How does a protein grip a helical surface where greasy side chains sit right beside long, charged ones? Covering leucine and valine calls for hydrocarbon, while the neighbouring arginine and lysine need polar partners or room for water. That is the problem posed by small ribosomal subunit protein eS17 from Candidatus Bathyarchaeota archaeon, and our binder is a nanobody of 121 residues.

The target sequence is MGKIYDSRIKGIARMLLLKYGDRFKDDYYANKEALKKIAKFRSKKLLNRVAGYITSVKSSAGKNQQEEVVEVGEG

The nanobody starts as QVQLQESGGGLVQAGGSLRLSCTYSGQVSDLTVFGWFRQAPGKERETVATILGDGIIKQYADAVKGRFTISRDNAKDTVYLEMNSLKPEDTAVYYCASRSLRSDTGGFTNWGQGTQVTVSS

Structure prediction before any mutation:
Amino acid sequence: MGKIYDSRIKGIARMLLLKYGDRFKDDYYANKEALKKIAKFRSKKLLNRVAGYITSVKSSAGKNQQEEVVEVGEG
Amino acid sequence: QVQLQESGGGLVQAGGSLRLSCTYSGQVSDLTVFGWFRQAPGKERETVATILGDGIIKQYADAVKGRFTISRDNAKDTVYLEMNSLKPEDTAVYYCASRSLRSDTGGFTNWGQGTQVTVSS
């Protein structure tokens, strides 16, 4: 995970991943299209940020990525 | 590679209560999803409840809403299913399972061996 997302974006995205996780993959633009079909977002910026987080969750294929912030800097 | 062990099943009368426990070990995170599933004889396994690893986001099957509560105690590495107002139709083998929100398949990949719950009328 290379980006920091605020807790609101994480919360929305994780709920959508829990409910519709099989509709998302490691493809930002595909995930944006999937989100448009699933939910109405109050702004394009919000949709884009949620899509970004969902993509970052899916893009750790082949990594045993730590999902907690504290893992940054541990050796 | 999460290992899961259920306990707490048994025989209980209709209207009664029971708490199932699922102790886990291995690689878990706040993106790990735990779930309780059940399978009655001759029926397909069905989702009962799920909880995200942070303990905040929970989902329940319609048939158990208001009666069952899923929760997690990270200090004990345990997920619970509190079952109240039990009905004979809740009789099943209950399984604990886990998956990651990172998974492309969306399926639960780690399963416990199951614990029998029998609700008599």
């Amino acid at each position: 995970m290379g980006k920091i997302y605020d807790s609101r974006i994480k919360g929305i995205a994780r709920m959508l991943l829990l409910k519709y996780g099989d509709r998302f993959k490691d493809d930002y633009y595909a995930n944006k299209e999937a989100l448009k079909k699933i939910a109405k977002f109050r702004s394009k910026k919000l949709l884009n940020r949620v899509a970004g987080y969902i993509t970052s969750v899916k893009s750790s294929a082949g990594k045993n990525q730590q999902e907690e912030v504290v893992e940054v800097g541990e050796g | 590679q999460v290992q899961l062990q259920e306990s707490g099943g048994g025989l209980v009368q209709a209207g009664g209560s029971l708490r199932l426990s699922c102790t886990y070990s291995g690689q878990v995170s706040d993106l790990t999803v735990f779930g309780w599933f059940r399978q009655a004889p001759g029926k397909e396994r069905e989702t009962v409840a799920t909880i995200l690893g942070d303990g905040i986001i929970k989902q329940y099957a319609d048939a158990v809403k208001g009666r069952f509560t899923i929760s997690r105690d990270n200090a004990k590495d345990t997920v619970y299913l509190e079952m109240n107002s039990l009905k004979p139709e809740d009789t099943a083998v209950y399984y604990c399972a886990s998956r990651s929100l990172r998974s492309d398949t969306g399926g639960f990949t780690n399963w416990g061996q199951g614990t029998q719950v029998t609700v008599s009328s």

Every structure and every effect on binding here comes from computation, with no experiment behind it. Residues are numbered sequentially along each chain, without an antibody numbering scheme, and replacements are always in the binder.

In the starting model, binder D30 in CDR1 and D54 in CDR2 form salt bridges with target R14, while binder L52 and I57 lie against it. Binder V33 and Q59 cover target L18. From CDR3, L101 touches target R14 and L17, and R102 and S103 hydrogen-bond to target V57 and K58, respectively. CDR1 and R102 also reach E67 in the target's acidic tail. This design is our first running best.

We begin with K58L+G106L, and the predicted effect is negative. Neither the binder's own K58, in CDR2, nor G106, in CDR3, has a lasting hold on the target beforehand, yet the variant cannot be placed with confidence. The contacts offer no explanation, and we cannot tell which leucine is responsible.

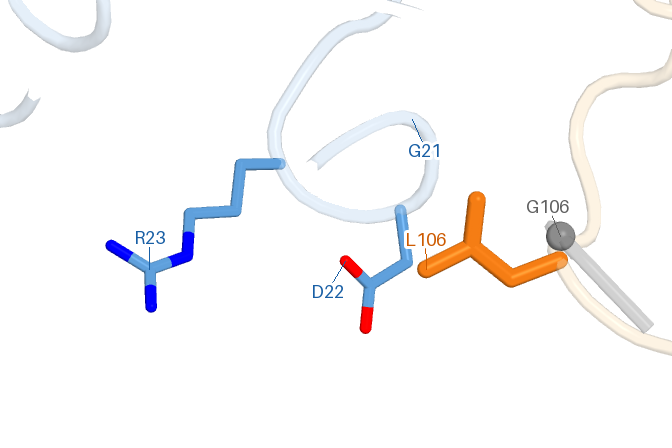
G106L laid onto the earlier pose near target G21, D22 and R23, with the old side chain gray, the new one orange and target residues blue. Throughout, dashed lines are the polar contacts of just the one model drawn; the text goes by what most predictions agree on, which may be fewer bonds.

With I57T, computed binding goes up. Isoleucine at this CDR2 position rests against target R14 and M15, whereas threonine meets M15 and L18. A smaller, partly polar side chain may suit this edge of the greasy patch. Elsewhere, binder Y24 settles against target V72, and binder G26 and V28 pair their backbones with target V72 and V70, so the gain need not be local. This becomes the running best.

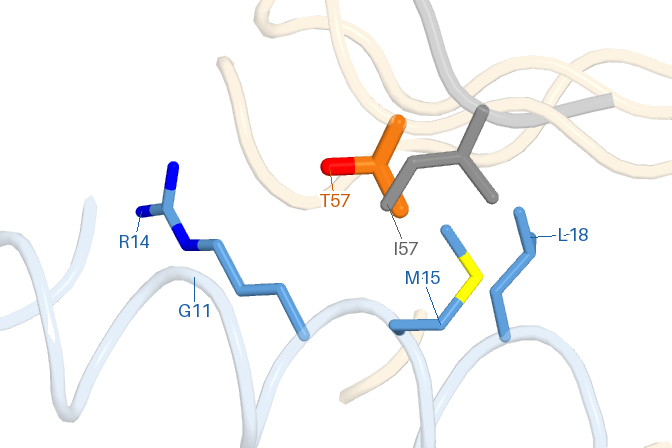
I57T beside target G11, R14, M15 and L18.

L101I+R102Y has a strongly negative predicted effect. Before the change, binder L101 touches target L17, while R102 hydrogen-bonds to the backbone of target V57 and S59 and forms a salt bridge with E67. Afterwards no reliable complex emerges. Tyrosine cannot supply arginine's charge, and isoleucine branches closer to the backbone than leucine, so either could be disruptive.

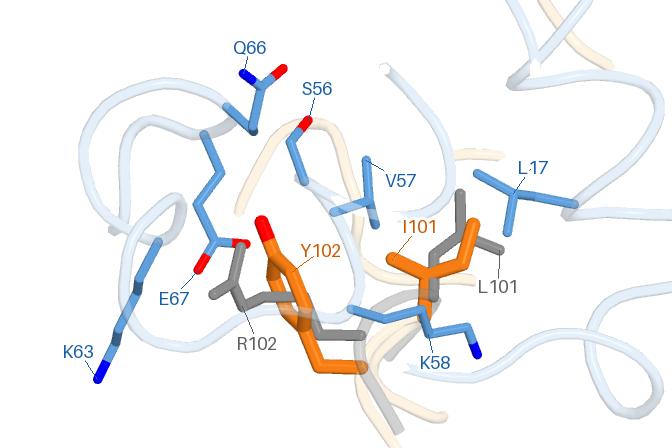
R102Y and L101I laid onto the earlier pose near target L17, V57, K58 and E67.

Computed binding drops sharply with L31Y+L52S+D54N+S103A, which leaves the nanobody without a convincing position. Binder L31 was touching target V57 and the tail, L52 and D54 were both engaging target R14, and the backbone of S103 was bonded to target K58. Removing both hydrocarbon cover and a countercharge from R14 is a plausible cost, though no replacement is tested separately here.

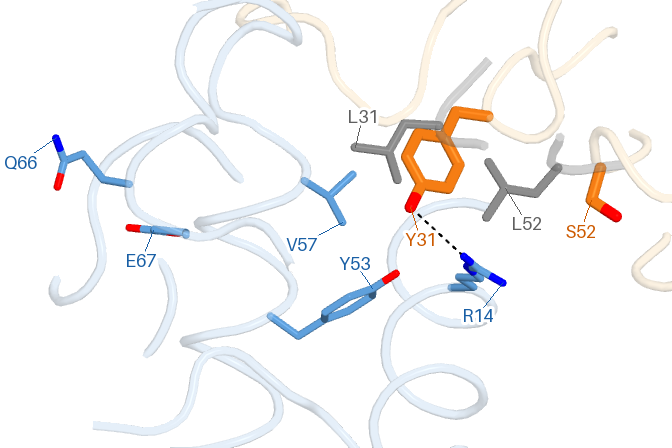
L31Y and L52S with target R14, Y53, V57, Q66 and E67.

For D30E+G106L, the predicted effect is strongly positive. Glutamate keeps the salt bridge from CDR1 to target R14, with a longer reach. Where glycine only grazed target D22, leucine now lies across G21 and D22, plausibly using the space that a target glycine leaves open. Binder L101 adds contact with target L18 but loses its backbone bond to target K58, which instead pairs with binder D104.

The credit belongs to the two replacements jointly, and both enter the running best. G106L also appeared in our first variant, a reminder that a combination's result says little about each member.

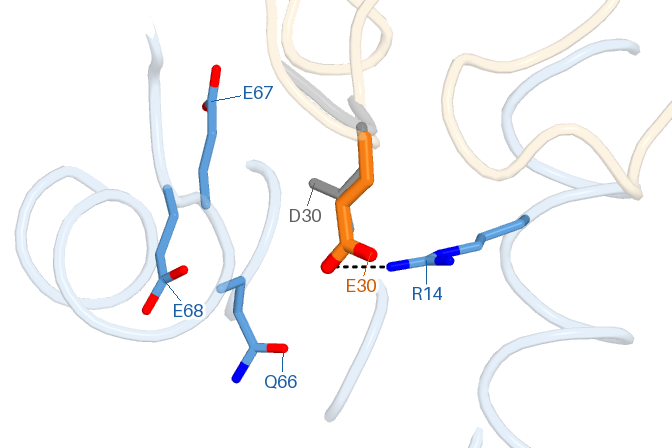
D30E with target R14, Q66, E67 and E68.

L106Q sends computed binding down. Glutamine still touches target D22 and makes hydrogen bonds to the backbone of L18 and K19, but it gives up G21, and binder R102 no longer lies against target E67. Polar groups must shed water to bond with each other, so the new bonds may not repay the lost hydrocarbon contact.

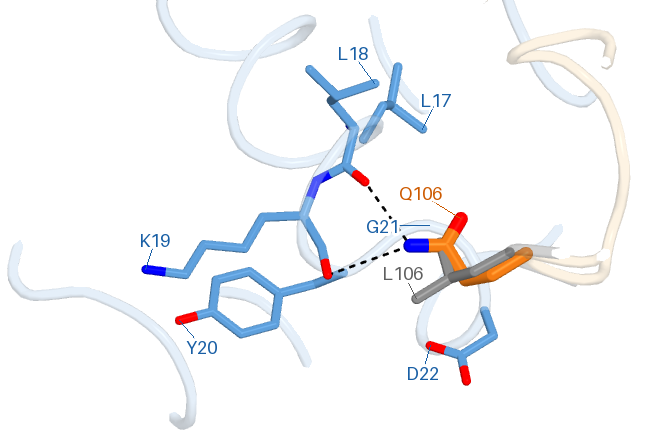
L106Q beside the target stretch from L17 to D22.

The predicted effect of S103D is large and negative. The bond from this CDR3 residue to target K58 survives, since it uses the binder's backbone, while binder Y24, G26 and Q27 lose their hold on the target's tail. The local contacts do not explain the drop, though the added charge might disturb the loop.

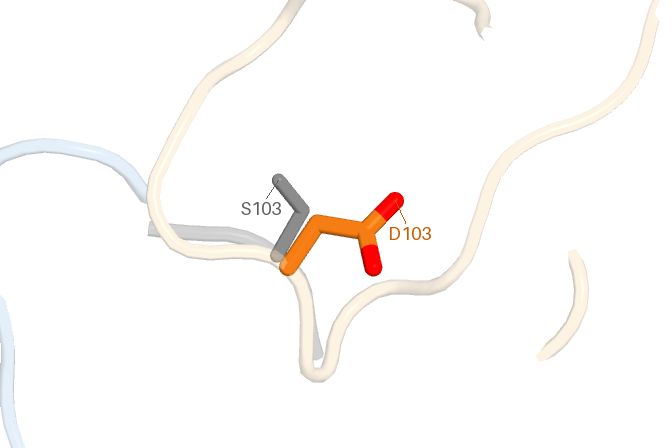
S103D, with no target residue close enough to be drawn.

With L106N, computed binding goes down steeply. Asparagine retains leucine's contacts with target G21 and D22 and adds a hydrogen bond to the D22 backbone. Binder L101 regains its bond to target K58, but CDR1 loses some contact with the tail. Both amides now trail leucine despite their extra hydrogen bonds, which suggests that this spot prefers a nonpolar side chain.

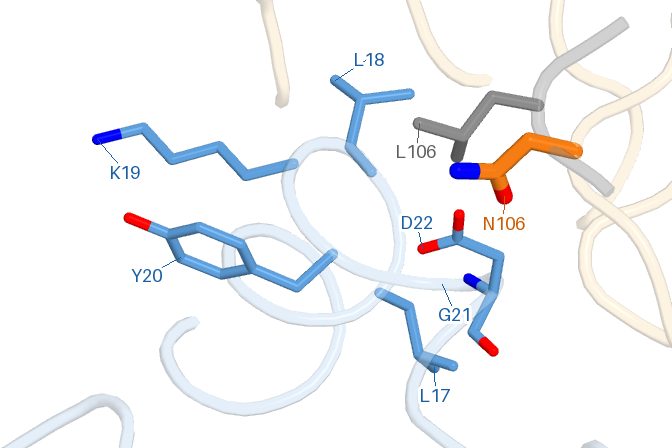
L106N beside target L18, K19, G21 and D22.

T57N+D104Y has a negative predicted effect. Threonine was resting on target R14 and M15, and asparagine only brushes that helix. In CDR3, tyrosine trades the salt bridge with target K58 for contact with K25, K58 and A61 and a hydrogen bond to the K58 backbone. Binder R102 gains a bond to target S60, while Y24, G26 and Q27 let go of the tail. The losses apparently outweigh the gains, and the running best stays.

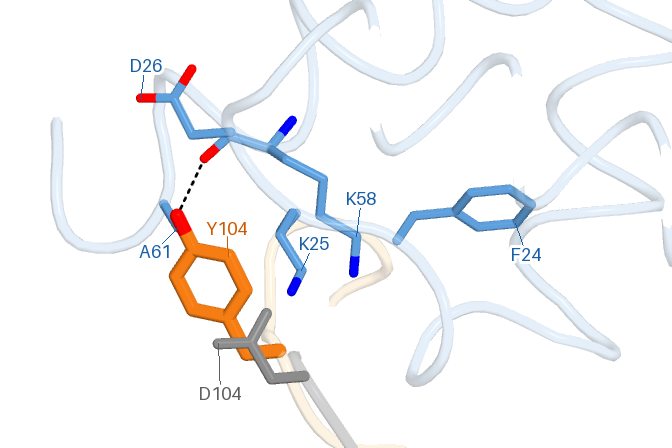
D104Y with target F24, K25, D26, K58 and A61.

G26Q+S29A+R99G+L101T brings a large fall in computed binding, and no dependable arrangement is found. Binder G26 and S29 were holding the target's tail, R99 was hydrogen-bonded to the backbone of target L18, and L101 was nestled among R14, L17 and L18. Shrinking both CDR3 side chains plausibly hollows out the centre of the interface, although the CDR1 replacements may contribute.

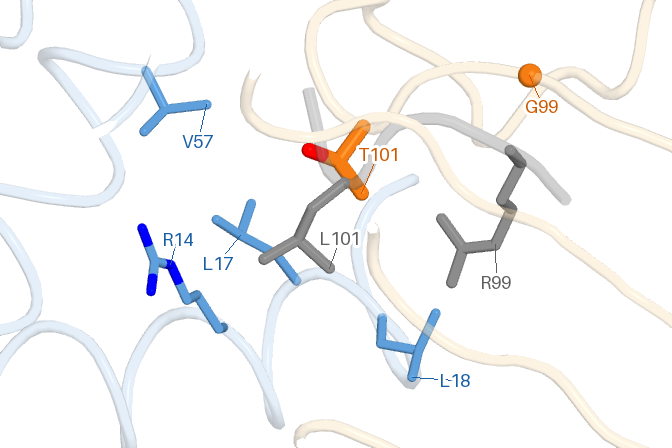
L101T and R99G with target R14, L17, L18 and V57.

For T57Q, the predicted effect is negative. Glutamine keeps target M15 and reaches the backbone of G11 with a hydrogen bond, but no longer leans on R14. Binder R102 also loses a bond to the backbone of target K63. Since threonine outranks both isoleucine and glutamine, a compact side chain may fit best here.

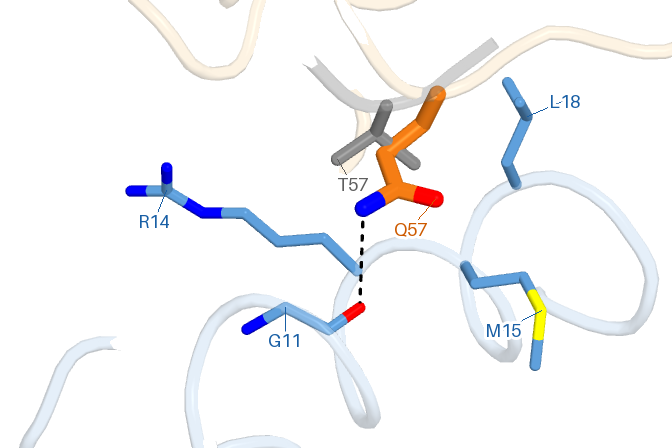
T57Q beside target G11, R14, M15 and L18.

Computed binding goes far down with Q27N+S29M+L31F+L106T. The new binder residues at 27 and 29 abandon the target's tail, and phenylalanine at 31 keeps target V57 but exchanges Q66 and E67 for Y53. Threonine at 106 reaches target D22 without covering G21. The nanobody sits differently, and fresh contacts with target L18 and D22 evidently do not compensate.

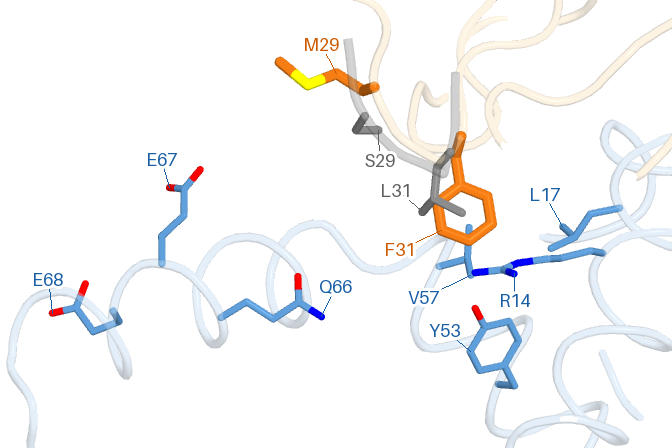
L31F and S29M with target R14, L17, Y53, V57 and E67.

T50G+L52Y+K58R+S103R gives a strongly negative predicted effect, with no trustworthy placement of the binder. Binder T50 and K58 had only glancing contact around target L18, whereas L52 lay against target R14 and S103 bonded to target K58. Bulkier residues at 52 and 103 might crowd the interface, but we cannot assign the loss.

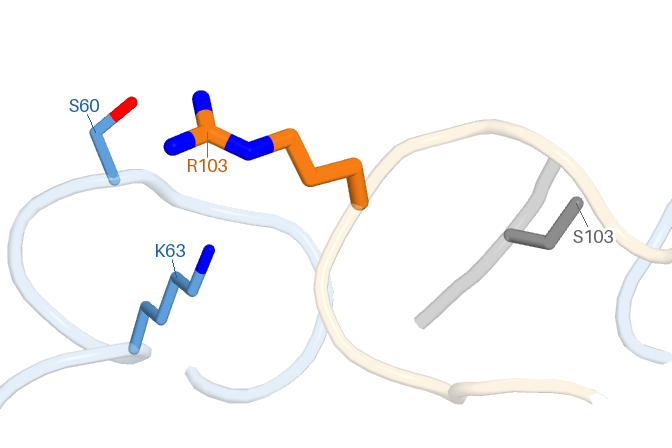
S103R laid onto the earlier pose near target S60 and K63.

With T57N+D104Y+G107K+F108Y, computed binding goes up. Binder position 57 moves from target R14 and M15 to L18. Tyrosine at 104 gives up the salt bridge and lies against target K25 and K58, whose long hydrocarbon stems can suit an aromatic ring. The nanobody repositions, restoring the backbone bond from L101 to target K58 and releasing tail contacts at Y24, G26 and Q27.

T57N+D104Y alone lowered computed binding, so adding G107K+F108Y makes the difference. Yet neither position holds the target, before or after. They may act through the shape of CDR3, which the contacts cannot confirm. All four replacements join the running best.

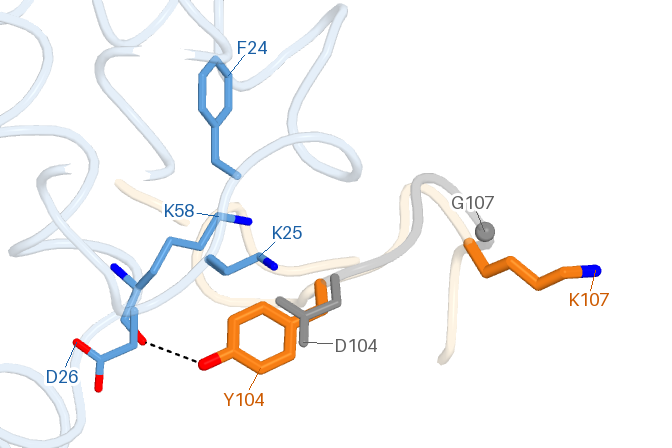
D104Y and G107K with target F24, K25, D26 and K58.

L52W has a large negative predicted effect. Tryptophan extends leucine's contact with target R14 to M15 and L18, and binder L31 and L101 also close in on R14. However, binder D54 loses its salt bridge to R14, N57 leaves target L18, and L101 loses its bond to target K58. The big ring seems to win its contacts by displacing those of its neighbours.

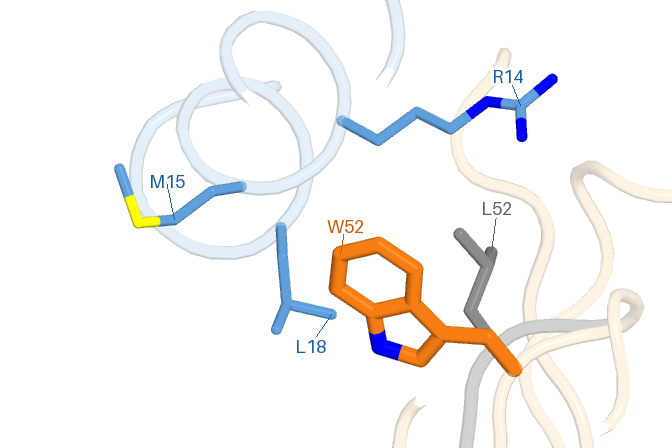
L52W with target R14, M15 and L18.

Under E30D+Y104T+K107D+T109P, computed binding falls a long way. The shorter acid at 30 now only skims target R14, and threonine at 104 loses tyrosine's broad contact with target K25 and K58. Positions 107 and 109 remain out of contact. The binder reorients, and N57 leaves target L18. Tail contacts return without rescuing the variant, suggesting that the helical site matters more.

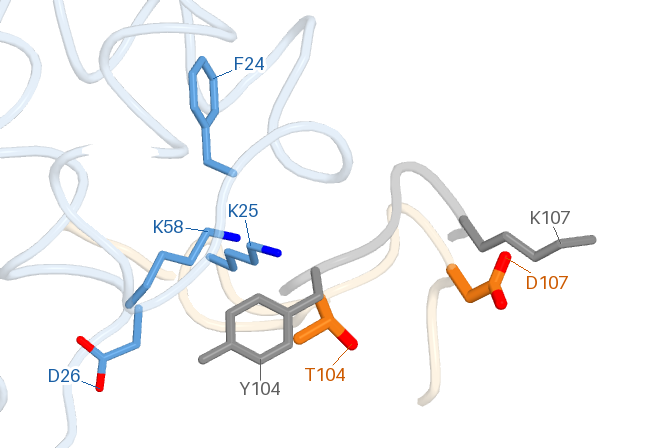
Y104T and K107D with target F24, K25, D26 and K58.

The predicted effect of E30P+R102K+S103A+L106N is strongly negative. Proline removes a salt bridge to target R14. Lysine at 102 touches target A61 instead of holding V57, so keeping the positive charge does not preserve arginine's role. Alanine at 103 retains the backbone bond to target K58, while asparagine at 106 bonds to target D22 but leaves G21. Only L106N has been tried alone, and it lowered computed binding then too.

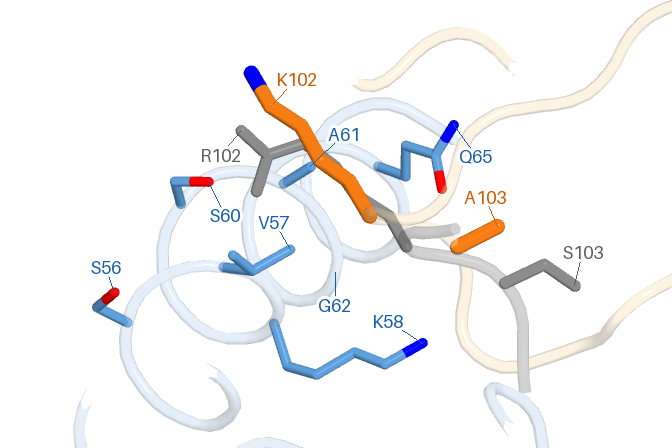
R102K and S103A with target V57, K58, S60 and A61.

L101I takes computed binding sharply down. Leucine touches both target L17 and L18 and bonds through its backbone to target K58, whereas isoleucine keeps only L17. Binder Q59 also takes over from N57 at target L18. These side chains are isomers, so the likely issue is shape: branching next to the backbone seems to fit this spot poorly.

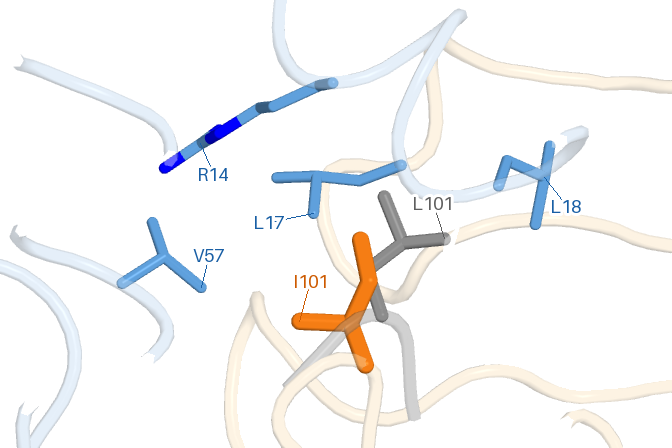
L101I with target R14, L17, L18 and V57.

The best design overall is therefore the variant made by T57N+D104Y+G107K+F108Y. Relative to the start it carries D30E+I57N+D104Y+G106L+G107K+F108Y, with far stronger predicted binding and a confidently modelled interface.

Its sequence is QVQLQESGGGLVQAGGSLRLSCTYSGQVSELTVFGWFRQAPGKERETVATILGDGINKQYADAVKGRFTISRDNAKDTVYLEMNSLKPEDTAVYYCASRSLRSYTLKYTNWGQGTQVTVSS

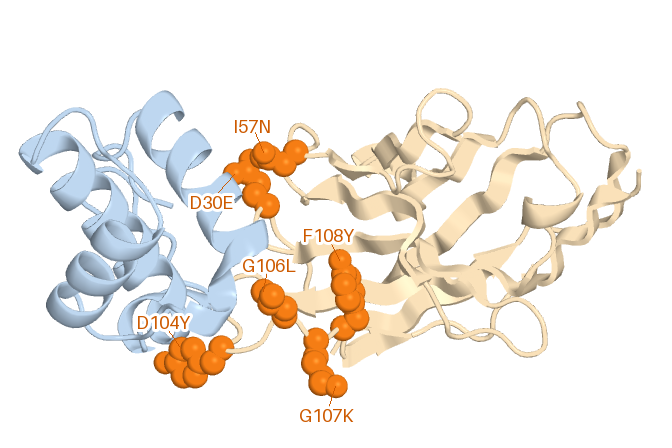
The whole final complex, with the target pale blue, the binder pale orange and side chains that differ from the start as orange spheres.

So what does this target want? The predictions favor acids at binder positions 30 and 54 for target R14, with leucine at 52 alongside. They favor leucine specifically at 101, against target L17 and L18, with V33 and a compact residue at 57 completing the cover of L18. Binder L31 and R102 hold target V57, and hydrogen bonds involving the backbone tie binder R99 to target L18, R102 to target V57, and L101 and S103 to target K58. At the rim, the predictions favor leucine at 106 over target G21 and D22, and tyrosine at 104 against target K25 and K58, the latter only in company with N57, K107 and Y108.

They argue against tryptophan at 52, glutamine at 57, isoleucine at 101, aspartate at 103 and amides at 106. Contacts with the target's tail appear dispensable, and an extra hydrogen bond or a bigger ring tends to lower computed binding when it comes at the expense of the snug fit around the helices.